Substitutions in a minibinder against a rhodanese domain-containing protein

A methionine, grouped with a tyrosine and small alanines, marks the binding site on the target, a rhodanese domain-containing protein from Pseudomonadota. The structures were modeled rather than measured, so every effect on binding is a prediction.

Target sequence: MTEYNISADQPVVEVLHHGNPVIIRREENPSATIRPEYAITARKCPPYCIQPMQLAPGVETLGELEVLDCLKRIRKGDSSLIVVDSRTPDWYAKGTIPGAVNVPYAQNMAGQATDLPGVKQTLTELFGAKEAGGAGDFSTARTLAIFCNGPWCGQTPNYIRTLLSLRYPANKLKWYRGGMQDWCSLGLTVV

Starting binder sequence: GYDDDDDFDYDATDEQIYQFFKELIEDFGGDDASDEEIREIARNYREQIEDEREERRLRREAQQ

The predicted pose of the binder on its target:
């Protein structure tokens, strides 16, 4: 359908989600509206403060087309890049961006014996960092494109700030500020 | 999980959260973060936990 393209020369984008092909497209039903959970507009600050366009020096802010480019690169075999849904598993299960991996940084903390080894395993095994001489080495680390629910969501900004404090290179951190709310408001496919 | 009235991980104290981030940063980032920076990270993390608790509460109320 040429009327509901993602962009002028891009009708759809094919990506991989858990190894399976998924087509990302625009919503075609003119009566469709966004999911109710993304339609709420009255949000208290704190904790839902609208975040600035630039999160930190050197951290690129992405829009939807840039997220799609990340997913296309991953489909073509770029193993140095990962799209990270930083939300809780419950949110991920309700629907995510096709191709996103759920890495809920916050869920490994608080109230239980804090899972420092699990967080370190995520940093080394999934994100590709190394422990060298009792410190992190991020030269081999993957580039992370991280998102949560919207421009008011603190999970991704806090995740990125924590990673920067660990000396994760800023140029390997990308922030999809719009999150699921903007994704859904543009009628893009959710899985 | 929390949907089953499980009393877990949202009850971490501010000091427990602080110590976790202090150890993580010391183990990976070295000495670059000040005590104030670690406390800000811990405070922001507390806010994430409270957000998730509130979101779970609202979902339960919406399903009644």
């Amino acid at each position: 359908m040429t009327e509901y393209n993602i962009s002028a020369d891009q009708p759809v984008v094919e990506v991989l989600h858990h190894g399976n092909p998924v087509i990302i497209r625009r919503e075609e039903n003119p009566s469709a509206t966004i999911r109710p959970e993304y339609a709420i507009t009255a949000r208290k600050c704190p904790p839902y403060c609208i975040q600035p366009m630039q999160l930190a020096p050197g951290v690129e802010t992405l829009g939807e087309l840039e997220v799609l480019d990340c997913l296309k690169r991953i489909r073509k075999g770029d193993s140095s890049l990962i799209v990270v849904d930083s939300r809780t598993p419950d949110w991920y299960a309700k629907g995510t961006i096709p191709g996103a991996v759920n890495v809920p940084y916050a869920q490994n903390m608080a109230g239980q014996a804090t899972d420092l080894p699990g967080v370190k395993q995520t940093l080394t095994e999934l994100f590709g960092a190394k422990e060298a001489g009792g410190a992190g080495d991020f030269s081999t680390a993957r580039t992370l494109a991280i998102f949560c629910n919207g421009p008011w969501c603190g999970q991704t900004p806090n995740y990125i700030r924590t990673l920067l404090s660990l000396r994760y290179p800023a140029n390997k951190l990308k922030w999809y500020r719009g999150g699921m709310q903007d994704w859904c408001s543009l009628g893009l496919t959710v899985v | 999980g929390y949907d089953d009235d499980d009393d877990f991980d949202y009850d971490a104290t501010d000091e427990q959260i602080y110590q976790f981030f202090k150890e993580l940063i010391e183990d990976f980032g070295g000495d670059d973060a000040s005590d104030e920076e670690i406390r800000e990270i811990a405070r922001n993390y507390r806010e994430q936990i409270e957000d998730e608790r509130e979101e779970r509460r609202l979902r339960r109320e919406a399903q009644q």

The 64-residue binder met the target mainly through two helices. Each variant was built on and compared with the template, the best design up to that point.

1. E23Y/F28L/I41A changed the starting design in both helices. E23 had rested on target L116, F28 had lain among target K120, L123 and L166, and I41 had grazed target T162 and S165. The variant was far less likely to bind, by the model, and had no reliable pose. Shrinking the well-surrounded F28 may have mattered, but its effect was not isolated.

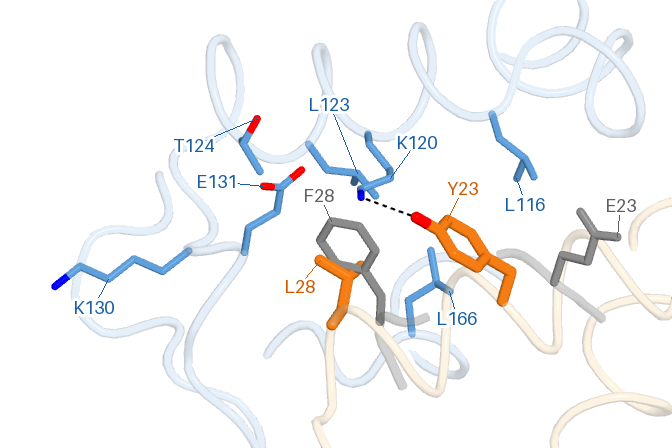
F28L and E23Y near target L116, K120, L123 and L166, with old side chains gray, new ones orange and target residues blue. These views use one predicted model apiece and draw its polar contacts as dashes; a bond that most other predictions lack is treated as absent in the text.

2. I41L alone altered the helix 2 residue that lightly touched target T162 and S165. It was expected to help, and the variant became the template. Leucine also brushed target R161, and binder G29 gained a backbone hydrogen bond to target R167. Leucine suits helices better than β-branched isoleucine, which may explain more than these light contacts did.

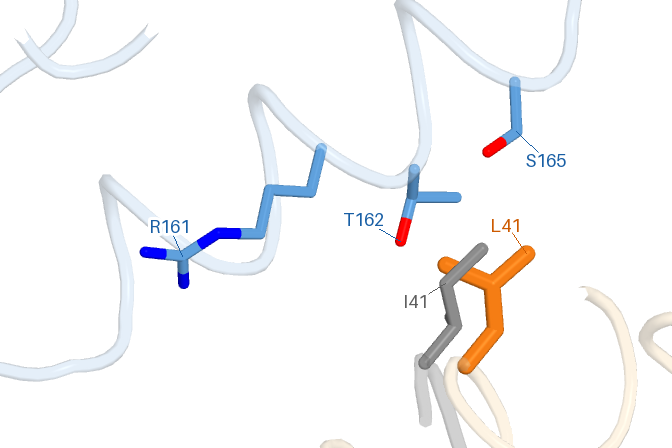
I41L beside target R161, T162 and S165.

3. F20V/L24I modified neighboring turns of helix 1, where F20 had covered target M109, A113, L116 and V119, and L24 had met target L116, V119 and L166. The pair was expected to hurt. I24 kept leucine's partners, but V20 reached only target A113, suggesting that valine was too short for this hydrophobic patch.

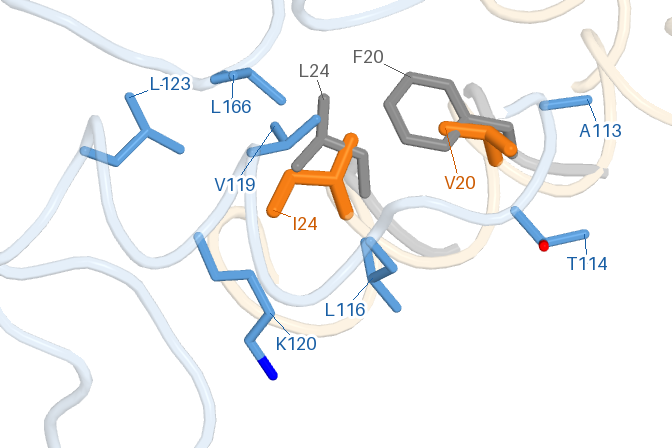
L24I and F20V with target A113, L116, V119 and L166.

4. G30V/Y45L replaced a loop glycine skimming target A135 and a helix 2 tyrosine lying against target Y105, A106, M109 and A110. By the model, this variant was more likely to bind, and it became the template. V30 settled against target L166 and R167, while L45 kept the tyrosine's nonpolar contacts without its hydrogen bonds to the target backbone. Added burial at the loop may have contributed, although F28 lost some contacts and neither substitution was tested alone.

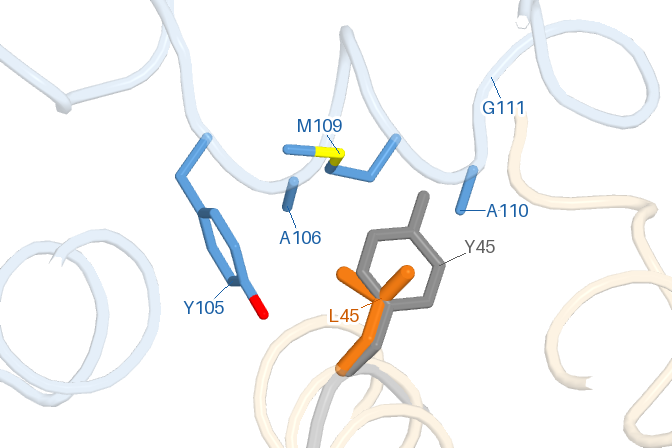
Y45L against target Y105, A106, M109 and A110.

5. D27S removed a helix 1 carboxylate that formed a salt bridge with target K120 and lay close to target E131. Predicted binding was essentially unchanged, and the template was kept. Serine only brushed those residues. Losing the attraction to lysine may have been offset by relieving the repulsion from glutamate.

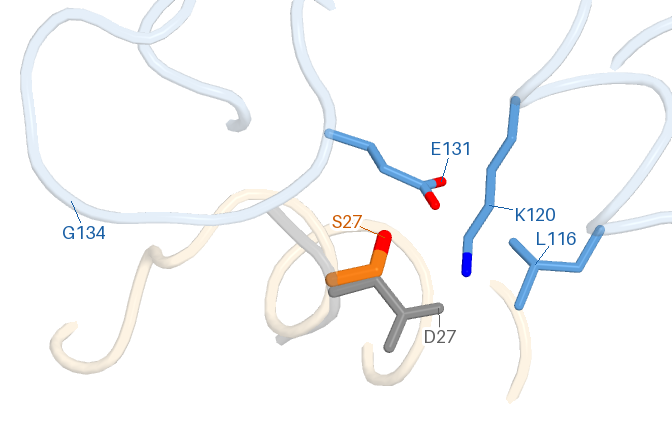
D27S near target K120 and E131.

6. Q48E put a charge on a helix 2 residue that touched target Y105, G154 and Q155 and hydrogen-bonded to the Q155 backbone. It was expected neither to help nor to hurt, and was not adopted. Glutamate preserved these contacts and added a hydrogen bond to target N158, while binder E52 lost one to target Q155. The polar changes may have roughly balanced.

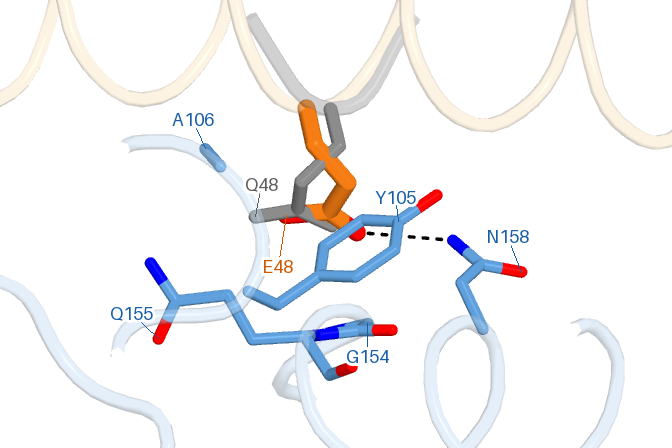
Q48E among target Y105, G154, Q155 and N158.

7. G29H/D32Y enlarged residues in the loop between the helices. G29 had passed close to target G134, A135 and G136, and D32 had formed a salt bridge with target R167. The model rated the variant less likely to bind. H29 made only glancing contact, and Y32 lay against target R167 with a hydrogen bond. Loss of the charge pair or of glycine's flexibility could have been responsible.

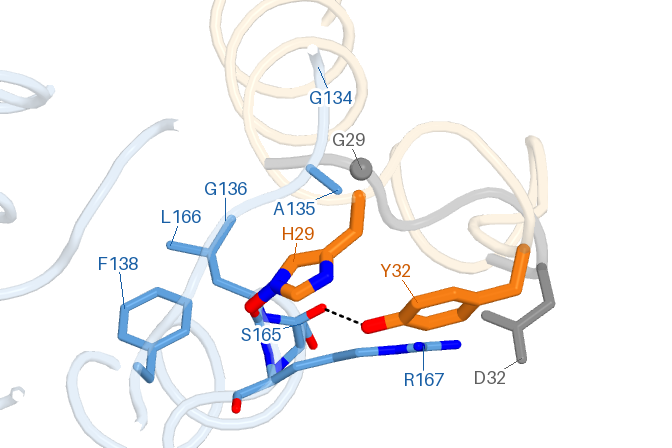
G29H and D32Y near target G134, G136 and R167.

8. I25Y introduced an aromatic ring where helix 1 leaned on target L166. The substitution was expected to hurt. Tyrosine kept that contact and added a hydrogen bond to target S165, so the contacts did not explain the decline. The larger ring may have fitted the binder's own fold less well.

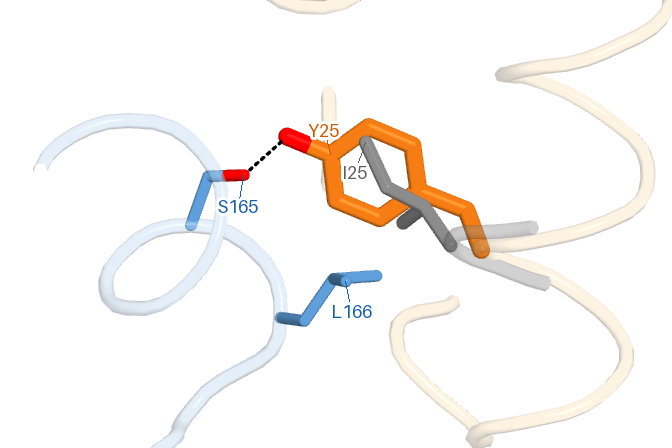
I25Y beside target S165 and L166.

9. A12N/L41K/N44D made a loop position polar and added charges to helix 2. A12 had grazed target A110, A113 and T114, L41 had touched target S165, and N44 had rested on target N158. Binding became far less likely, by the model, which could not place the binder reliably. The cost of burying new charges was one possible cause.

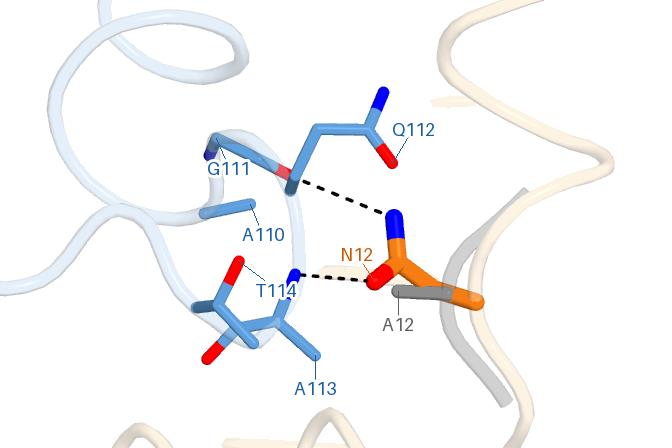
A12N near target A110, A113 and T114.

10. D27S/L45F combined removal of the salt bridge to target K120 with a ring in place of the leucine facing target Y105, A106, M109 and A110. The variant was about as likely to bind as the template, by the model, and was set aside. S27 made only light contacts, and F45 had the same partners as leucine. Since D27S had been neutral alone, this patch appeared to accept either hydrophobic side chain.

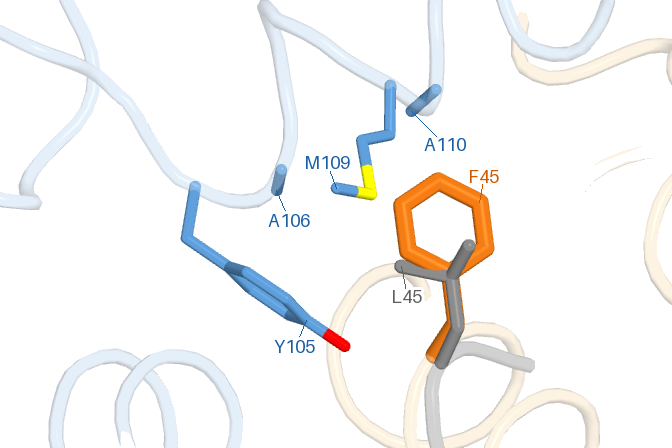
L45F against target Y105, A106, M109 and A110.

11. E23P/D32N/N44R altered residues that had brushed target L116, paired with target R167 and touched target N158, respectively. Together the substitutions were expected to hurt greatly, and no dependable pose emerged. Proline could have disrupted helix 1, asparagine could not keep the salt bridge, and arginine brought positive charge near target R161. Their separate costs were unknown.

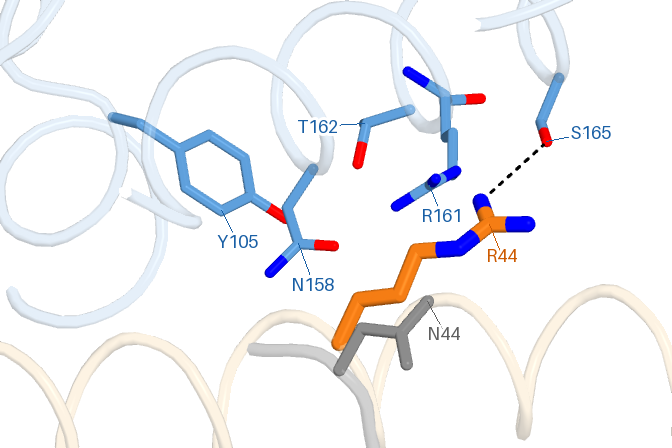
N44R near target N158, R161 and T162.

12. F20A/L45W shrank the residue covering target M109, T114, L116 and V119, and enlarged the one facing target Y105, A106, M109 and A110. This variant was less likely to bind, by the model. A20 touched only target A113. W45 hydrogen-bonded to the target A106 backbone and reached target G111, but left M109. Uncovering that methionine from both sides was a plausible cause.

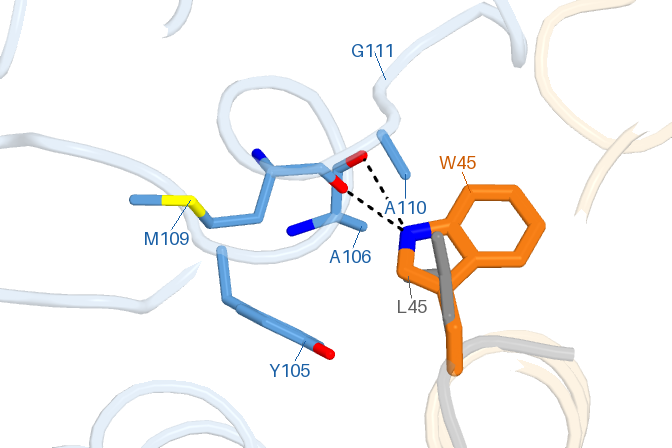
L45W with target Y105, A106, M109, A110 and G111.

13. F8I/A33R/N44G changed a loop phenylalanine touching target T88, a loop alanine with no steady partner, and the helix 2 asparagine on target N158. The combination was expected to help and became the template. I8 lay against target A106 and Q107, and binder D9 gained a backbone hydrogen bond with target A110. R33 hydrogen-bonded to the target S165 backbone, despite the like charge of target R167 nearby, and G44 bonded to target N158 through its own backbone. A closer backbone fit may have helped, but no single substitution could be credited.

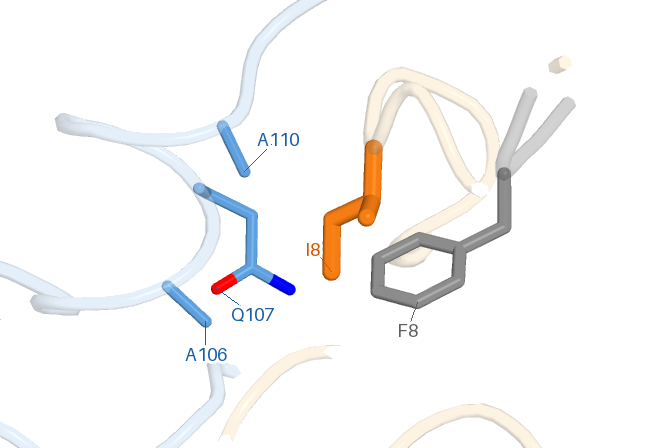
F8I near target A106, Q107 and A110, with the old binder laid onto the new pose.

14. L24P/I25F/G44A replaced L24, which met target L116, V119 and L166, along with I25 on target L166 and G44 beside target N158. The expected harm was large. P24 retained only target V119, F25 touched target S165 and L166, and A44 lost the hydrogen bond to target N158. Binder F20 also slipped off target T114 and L116, consistent with proline distorting helix 1, although the other substitutions may have contributed.

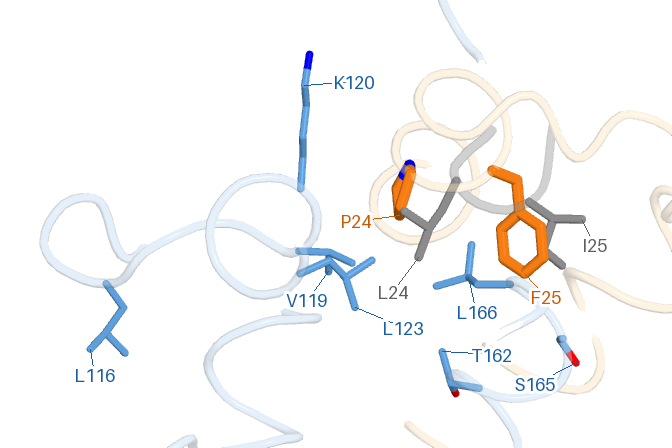
L24P and I25F near target L116, V119, S165 and L166.

15. F20Y/L41H/E55A added polarity to F20, on target M109, T114, L116 and V119, and to L41, on target R161. It also trimmed E55, which had grazed target W91. The model made binding far less likely and gave no trustworthy pose. A hydroxyl in the hydrophobic patch or an imidazole in place of leucine may have been poorly accommodated.

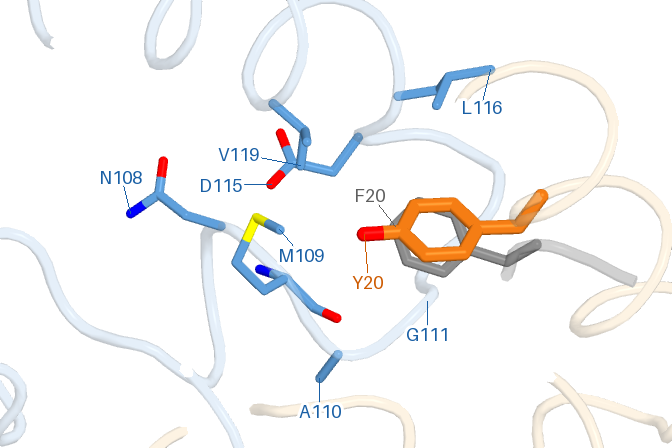
F20Y near target M109, L116 and V119.

16. D7E lengthened a loop residue whose backbone hydrogen-bonded to that of target Q112. It made no appreciable difference to predicted binding, and the template stood. The bond persisted, probably because it did not involve the side chain.

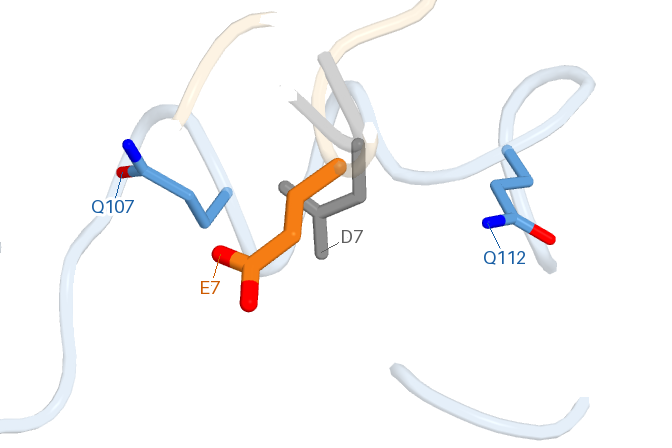
D7E near target Q107 and Q112.

17. E23A shortened a helix 1 residue in marginal contact with target L116. The expected effect was neutral, and the variant was not adopted. Alanine still brushed that leucine, suggesting that the glutamate had contributed little.

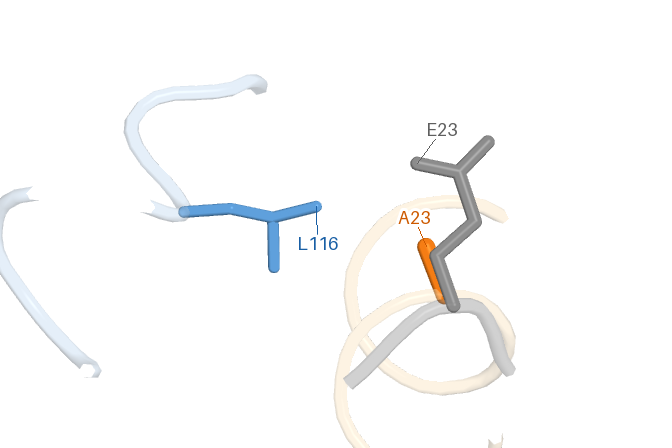
E23A beside target L116.

The best design was variant 13, carrying F8I/G30V/A33R/I41L/N44G/Y45L. By the model, it was far more likely to bind than the starting design, and its interface was predicted with confidence.

Final binder sequence: GYDDDDDIDYDATDEQIYQFFKELIEDFGVDDRSDEEIRELARGLREQIEDEREERRLRREAQQ

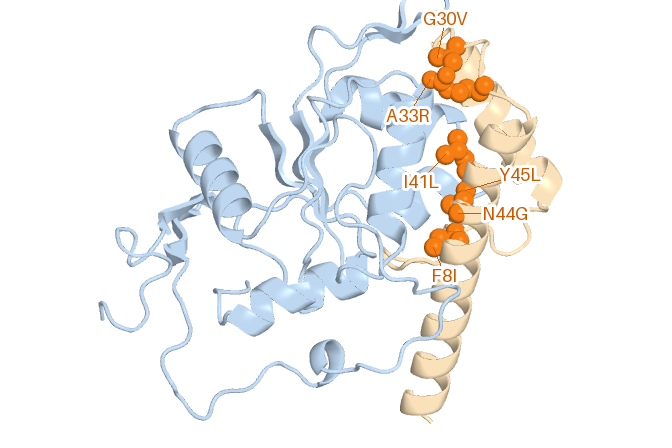
The final complex, with the target pale blue, the binder pale orange and side chains that differ from the start as orange spheres.

The predictions favored a hydrophobic center. Binder F20, L24, I25 and F28 covered target M109, L116, V119, L123 and L166, with V30 extending that surface. Leucine or phenylalanine suited binder position 45, facing target Y105, M109 and A110. Leucine was preferred to isoleucine at position 41, and isoleucine to tyrosine at position 25.

Around this center, the favored design placed I8 against target A106 and Q107, R33 against target S165, and D32 in a salt bridge with target R167. Binder D7, D9, G29 and G44 supplied backbone hydrogen bonds. Positions 7, 23, 27 and 48 tolerated the single substitutions tested there.

The predictions argued against shrinking F20 or F28, placing proline in helix 1, giving up the D32 charge, and adding polar groups at positions 20 and 41 or charges at position 44. Each of those warnings came from combined substitutions and remained an inference.